Side-chain replacements in a nanobody against a reverse transcriptase-like protein

The target is a reverse transcriptase-like protein from Lacticaseibacillus.

Target sequence: MLKLYTDAATKGNPGPSAAGLLIVDGAHTVERGLALGNMDNHSAEFAAAIAGLKLLVQLGYAGQNVTLISDSQVLIDALGNGYSKHHPAALDQLQTLADAFPMLIPTWQNDHRNKGAHTLALRKLAEIEREDG

Starting nanobody, numbered sequentially along the chain: QVQLVESGGGLVQAGGSLRLSCAASGITVSTSRTGWYRQAPGKERELVAGISSRLNITYYADSVKGRFTISRDNAKNTVYLQMNSLKPEDTAVYYCAATRTVSYLNAYWGQGTQVTVSS

Predicted complex (target, then binder):
């Protein structure tokens, strides 16, 4: 089954944020770092997941089953419950993007098991900080 | 208080057709992810066909693509599976499923309807 790992890194809370996206398709992997702009850490996790699902569609993975892995309990609970008190617009966008996949399985894993996406997020955040001076 | 009731199963000869119906209450099919699963004896339950919740995108298992069609009637709050060119390997209990979320992990399920395809 196709796996999408997402993580975000934020300087401050709120502050400049970046996403780390890791797609695992059997022996193939795709890695991306992405600037997210300024936001709080929970909003950044939702934004990273949105970016990850968009990347899957862009790469031609629509129509496949996907496991979405994150260390954000807020994100995973929102997807599993279909409700978010504090992030309803982001959840709505995720639910619309999820229509591209027959099954989207939200899965929580601790940060040790999400190291690839975490590293990508941190690298991108460091690049953003160097460019800003 | 969500209830899904399947009907339309039965015995049919190979090459024949059946139409399954899933009448839903307590959940709105037009805004839910809905689908049909099947389970043959000794096998795992598998997705046969589905309709997405927002964009009305349909999905089909490779084994049924071109032969089966999923649809829904929002006024009747009912999901259908038209099954054409039936084969003995289509023999299974067919289950309707619906969920308000992105996956079927916490879906509502019907009790199932038997489809038997004789050679």
């Amino acid at each position: 089954m196709l796996k999408l790992y997402t993580d975000a890194a934020t300087k401050g809370n709120p502050g400049p944020s970046a996403a780390g996206l890791l797609i695992v398709d059997g022996a193939h992997t795709v890695e991306r770092g992405l600037a997210l702009g300024n936001m709080d850490n929970h909003s950044a996790e939702f934004a990273a997941a949105i970016a990850g699902l968009k990347l899957l569609v862009q790469l031609g993975y629509a129509g496949q089953n996907v496991t979405l892995i994150s260390d954000s309990q807020v994100l995973i609970d929102a997807l599993g419950n279909g409700y978010s008190k504090h992030h309803p617009a982001a959840l709505d966008q995720l639910q619309t993007l999820a229509d591209a996949f027959p099954m989207l399985i939200p899965t929580w894993q601790n940060d040790h098991r999400n190291k690839g996406a975490h590293t990508l997020a941190l690298r991108k955040l460091a690049e953003i900080e160097r460019e800003d001076g | 208080q969500v209830q899904l009731v399947e009907s339309g199963g039965g015995l049919v000869q190979a090459g024949g057709s059946l139409r399954l119906s899933c009448a839903a209450s307590g959940i709105t099919v037009s805004t839910s992810r809905t689908g049909w699963y099947r389970q043959a004896p000794g096998k795992e339950r598998e997705l046969v066909a589905g309709i997405s919740s927002r964009l009305n995108i349909t999905y089909y298992a490779d084994s049924v693509k071109g032969r089966f069609t999923i649809s829904r009637d929002n006024a009747k709050n009912t999901v259908y599976l038209q099954m054409n060119s039936l084969k003995p390997e289509d023999t299974a209990v067919y289950y309707c499923a619906a969920t308000r979320t992105v996956s079927y992990l916490n879906a509502y399920w019907g009790q199932g309807t038997q489809v038997t395809v004789s050679s």

All structures and binding outcomes here are computed predictions, not laboratory measurements.

The first step is p.Arg33Leu/p.Leu55Lys. The nanobody's Arg33, in CDR1, forms a salt bridge with target Asp99 and hydrogen bonds to the backbone of Ala98, Phe101 and Pro102. Its Leu55, in CDR2, rests against target Thr96 and Asp99. The pair is predicted to diminish binding sharply, and no reliable complex emerges. Leucine cannot supply arginine's polar bonds, although the lysine may share the blame.

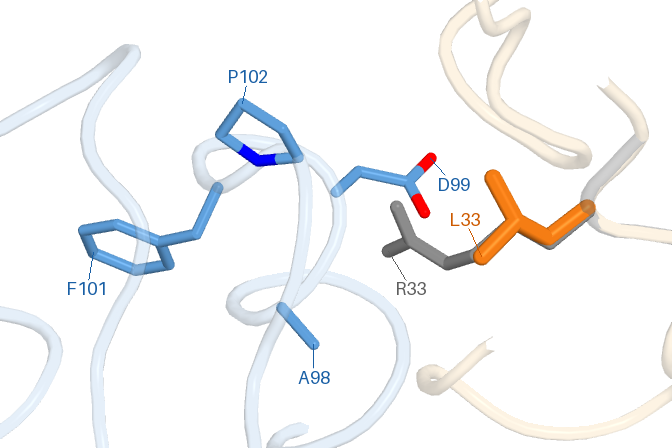
Close-up of p.Arg33Leu overlaid on the earlier pose, with the old side chain gray, the new one orange, and target Ala98, Asp99, Phe101 and Pro102 blue. Each close-up shows one of several predicted models, with close polar atoms joined by dashes; some don't hold up in repeat predictions, and the text doesn't count them.

Step 2, p.Arg33Trp/p.Thr101Asp, replaces the same arginine along with a CDR3 threonine that touches target Asn81. This is expected to hurt badly, leaving the binding position uncertain. Tryptophan has only one side-chain hydrogen-bond donor and no charge, but its effect cannot be separated from the aspartate's.

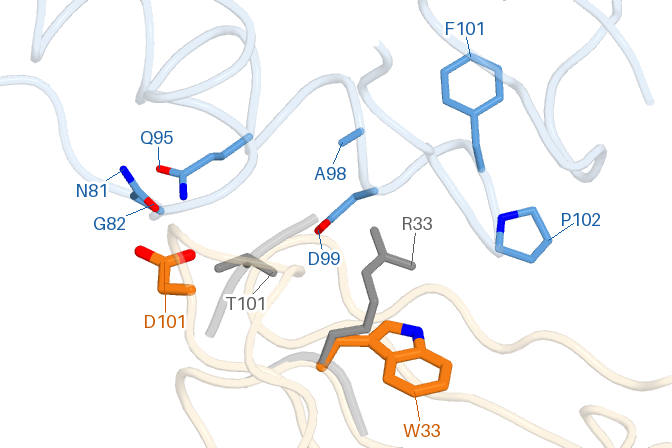
The p.Arg33Trp/p.Thr101Asp variant overlaid on the earlier pose, near target Asn81, Ala98, Asp99, Phe101 and Pro102.

Step 3 makes p.Arg54Gln in CDR2. The arginine lies along a target helix, pairing with Asp92, hydrogen bonding to Gln95 and Thr96, and bonding through its backbone to Asp99. The replacement is predicted to diminish binding greatly, with no dependable pose. Glutamine is polar but shorter and neutral, so reach and positive charge probably matter here.

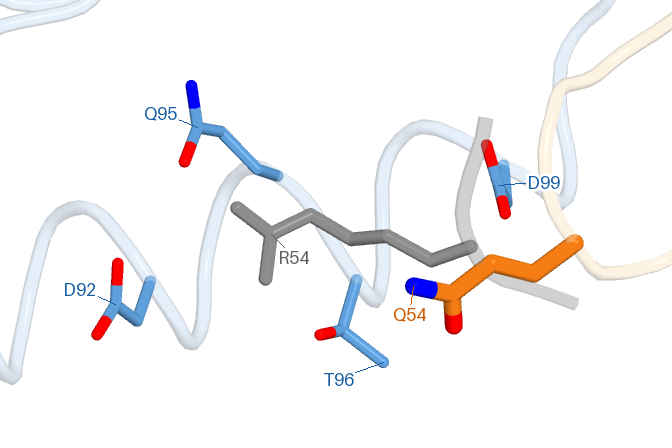
Close-up of p.Arg54Gln with target Asp92, Gln95, Thr96 and Asp99.

In step 4, p.Ser52Asp/p.Tyr59Gln alters two CDR2 residues. Ser52 hydrogen bonds to target Asp99, while Tyr59 contacts target Gly63, Ala100, Phe101 and Pro102 and bonds to the backbone of Asp99 and Phe101. Together the replacements are expected to hurt severely, and the complex is not convincingly modelled. Either the added negative charge or the missing ring could be responsible.

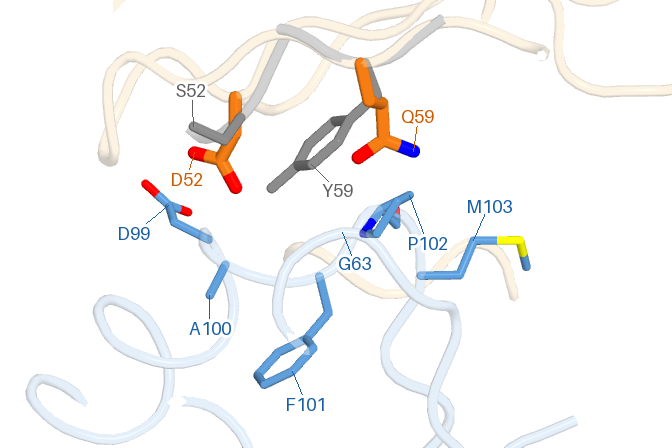
The p.Ser52Asp/p.Tyr59Gln variant overlaid on the earlier pose, near target Gly63 and Asp99 to Met103.

Step 5 applies p.Ser52Asp alone, removing the hydroxyl that bonds to target Asp99. It too is predicted to diminish binding steeply and gives no trustworthy pose. Two neighboring carboxylates would likely repel each other. This replacement could account for step 4, leaving the effect of the nanobody's Gln59 unknown.

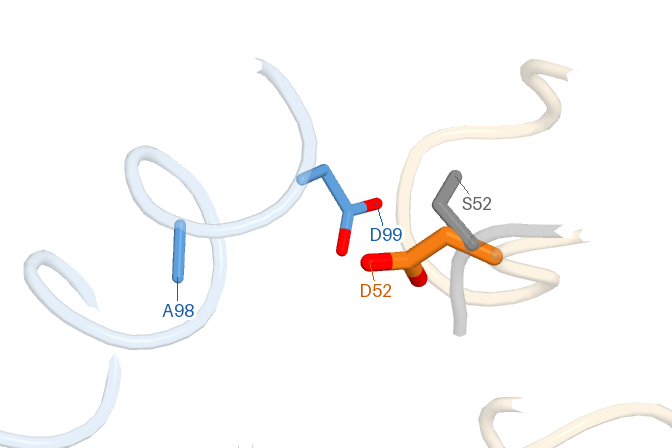
Overlay of p.Ser52Asp on the earlier pose, beside target Ala98 and Asp99.

Step 6, p.Leu55Gly, removes the side chain lying against target Thr96 and Asp99, at a position whose backbone also bonds to Asp99. It is expected to hurt greatly, and the placement becomes unreliable. Glycine could still make the backbone bond, so lost packing or a looser loop is the likelier cause.

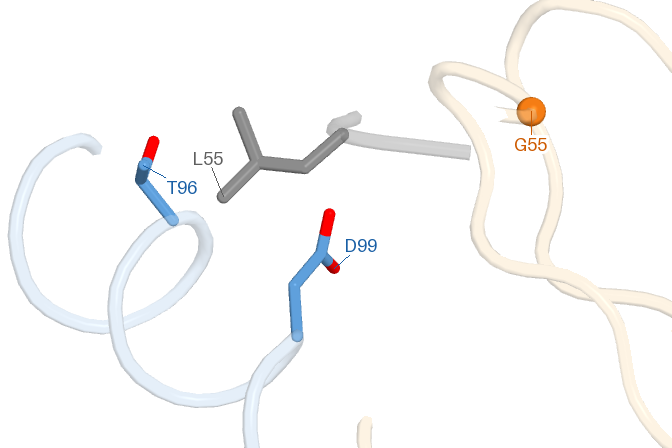
Overlay of p.Leu55Gly on the earlier pose, beside target Thr96 and Asp99.

With p.Ser52Ile, step 7 puts a branched hydrocarbon in place of the serine bonded to target Asp99. This is predicted to diminish binding drastically, again without a credible pose. Isoleucine and aspartate are both larger than serine and lack its hydroxyl, suggesting that the site needs a small hydrogen-bond donor.

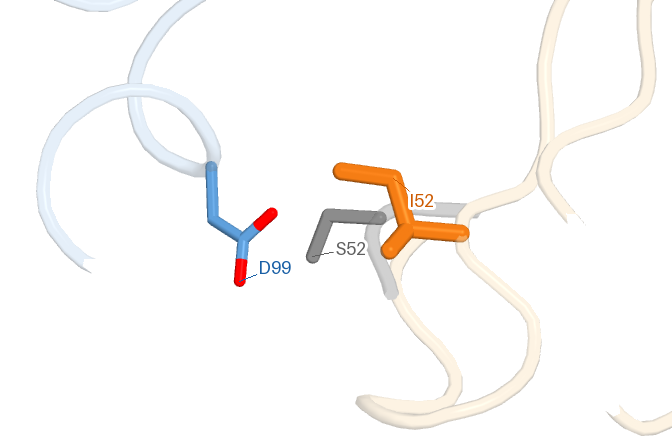
Close-up of p.Ser52Ile with target Asp99.

Step 8 is p.Tyr59His, at the ring that touches target Gly63 and Ala100 to Pro102 and bonds to the backbone of Asp99 and Phe101. The replacement is predicted to boost binding, and this becomes the best design so far. Histidine keeps the packing on Ala100 to Pro102 and the bond to Asp99, but loses the Gly63 contact and the bond to Phe101. The nanobody's Ser53 also loses its side-chain bond to Asp99. A smaller ring may fit more easily, but the contacts do not explain the gain.

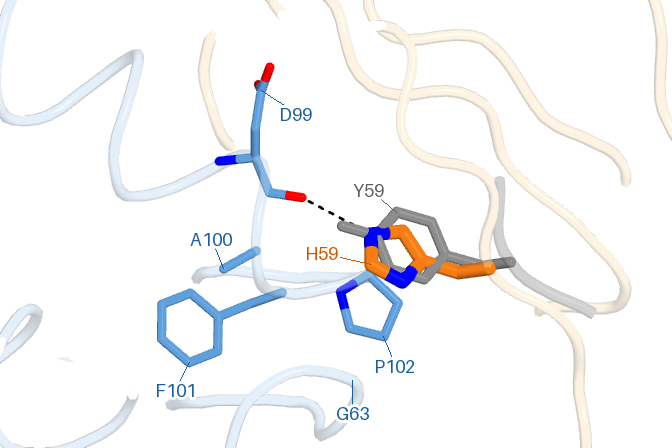
Close-up of p.Tyr59His with target Gly63, Asp99, Ala100, Phe101 and Pro102.

Step 9 adds p.Ile57Pro to the His59 design, replacing a CDR2 side chain that leans on target Asp99. It is expected to hurt badly, and no reliable arrangement is found. Proline restricts the backbone and lacks an amide hydrogen, which may distort the loop that surrounds Asp99.

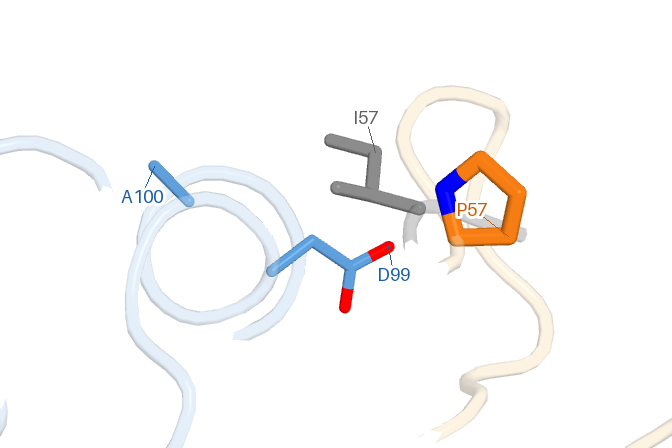
Overlay of p.Ile57Pro on the earlier pose, beside target Asp99 and Ala100.

Step 10, p.Leu55Phe, enlarges the side chain against target Thr96 and Asp99. This is predicted to diminish binding, so leucine stays. Phenylalanine keeps the same contacts, and the nanobody's Arg54 gains a hydrogen bond to Thr96 and packing on Asp99. However, its Arg33 loses the salt bridge to Asp99, and its Val102 loses contact with target Pro106. The larger ring may nudge the nanobody out of its preferred position.

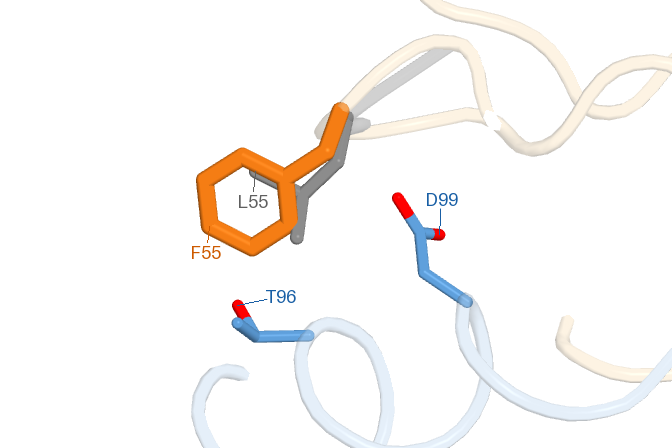
Close-up of p.Leu55Phe with target Thr96 and Asp99.

Step 11 revisits p.Leu55Gly, now alongside His59, with the leucine still touching target Thr96 and Asp99. Once more it is expected to hurt severely and leaves the pose in doubt. The apparent need for a side chain here holds in both backgrounds.

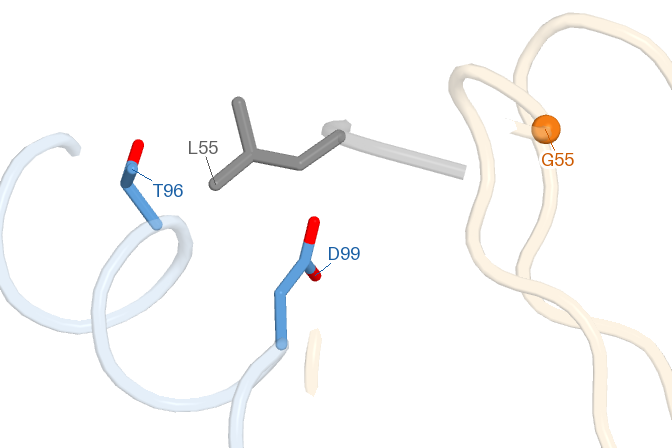
The p.Leu55Gly variant overlaid on the earlier pose, with target Thr96 and Asp99.

In step 12, p.Arg33Ile alone removes the salt bridge to target Asp99 and the bonds to the backbone of Ala98, Phe101 and Pro102. It is predicted to diminish binding greatly, with no convincing complex. Like leucine and tryptophan, isoleucine cannot bond to several backbone carbonyls at once, a plausible common cause for all three results.

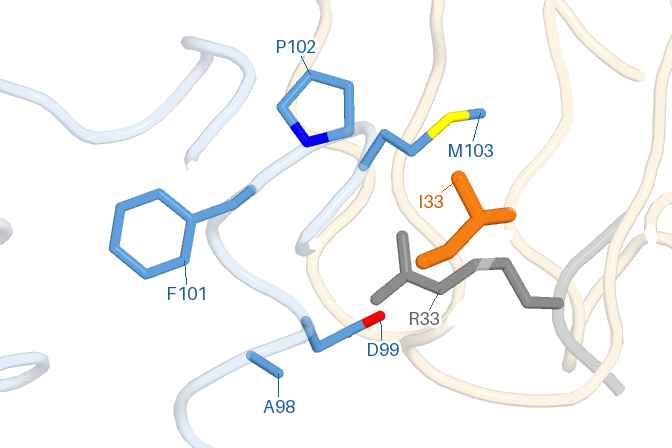
Overlay of p.Arg33Ile on the earlier pose, near target Ala98, Asp99, Phe101, Pro102 and Met103.

Step 13 combines p.His59Tyr/p.Thr101Gly. The histidine bonds to the backbone of target Asp99 and contacts Ala100 to Pro102, while the threonine only grazes target Leu79 to Gly82. The pair is expected to help, and both replacements enter the best design so far. The restored tyrosine packs only against Pro102, and the glycine itself makes little contact. Elsewhere in the nanobody, Val102 gains a backbone-to-backbone hydrogen bond with target Leu79, the backbone of Arg100 bonds to target Gln95, and framework Leu47 meets target Met103. Glycine's small size and flexibility may let CDR3 settle closer.

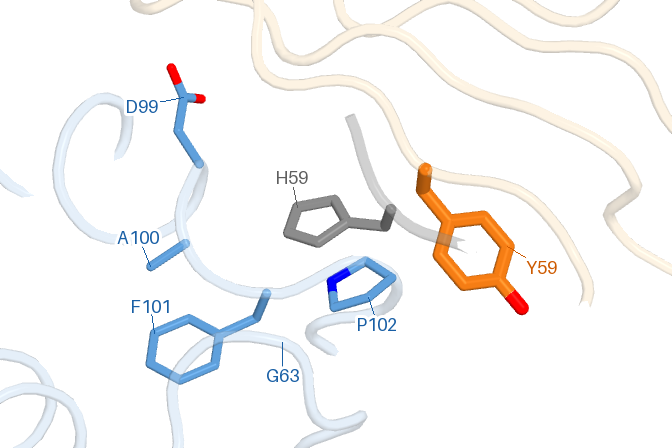
Close-up of p.His59Tyr with target Gly63, Asp99, Ala100, Phe101 and Pro102.

Step 14 brings p.Leu55Gly/p.Ile57Thr into the Gly101 design. Both original side chains lie against target Asp99, and the leucine also touches Thr96. The combination is predicted to diminish binding sharply and yields no dependable pose. Given steps 6 and 11, the glycine is probably enough to explain this, so the threonine cannot be judged.

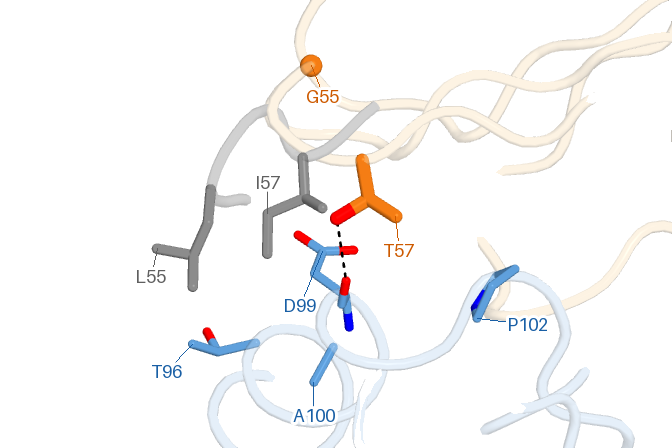
Close-up of p.Leu55Gly/p.Ile57Thr with target Thr96, Asp99, Ala100 and Pro102.

Step 15, p.Ser53Trp, changes a CDR2 residue that now bonds to target Asp99 only through its backbone. It is expected to hurt greatly. Tryptophan keeps that bond and packs against target Gln95, and the nanobody's Arg54 gains a bond to the backbone of Asp92. But its Arg33 shifts to Gln95, giving up the backbone of Ala98, Phe101 and Pro102. The bulky ring seems to displace this arginine, at a cost the new contacts do not repay.

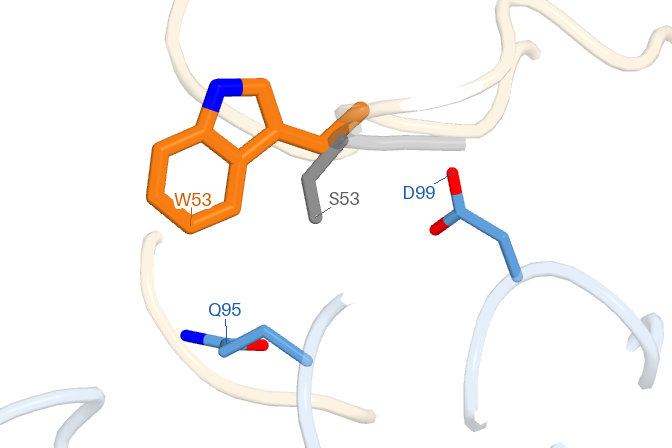
Close-up of p.Ser53Trp with target Gln95 and Asp99.

The best design overall comes from step 13 and has a confidently modelled interface. Because position 59 has returned to tyrosine, it differs from the starting nanobody only by p.Thr101Gly, which on its own is therefore predicted to boost binding greatly.

Final sequence: QVQLVESGGGLVQAGGSLRLSCAASGITVSTSRTGWYRQAPGKERELVAGISSRLNITYYADSVKGRFTISRDNAKNTVYLQMNSLKPEDTAVYYCAATRGVSYLNAYWGQGTQVTVSS

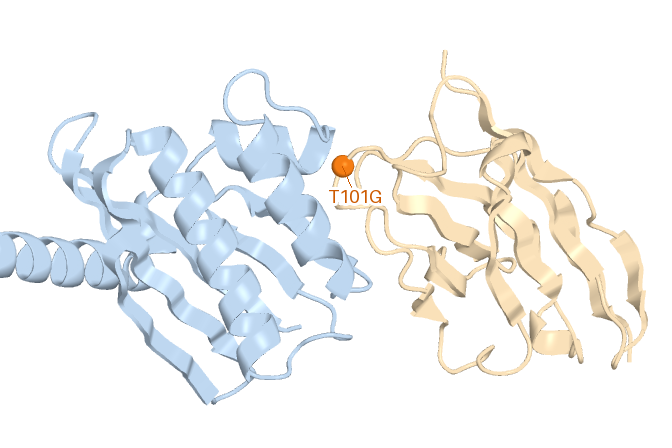
The whole final complex, with the target pale blue, the nanobody pale orange and the changed position shown as orange spheres.

The predictions favor a binder that encloses target Asp99 with CDR2. This calls for a small hydroxyl at nanobody position 52, a small residue at 53, and medium-sized aliphatic side chains at 55 and 57. Two long, positively charged residues flank this site: Arg54 pairs with target Asp92, and Arg33 bonds to the backbone of target Ala98, Phe101 and Pro102. The latter bonds appear to matter more than Arg33's salt bridge, which the best design lacks. Position 59 accepts either tyrosine or histidine against target Pro102.

In CDR3, the predictions favor glycine at 101, beside a Val102 that contacts target Leu79, Gln95, Ala98, Leu104 and Pro106. The nanobody's Leu47 and Tyr104 rest on target Met103, and its Leu105 on target Ile105, although none of these three, nor Val102, is varied here. The changes to avoid are loss of either arginine, negative charge or bulk at 52, a large ring at 53 or 55, glycine at 55, and proline at 57.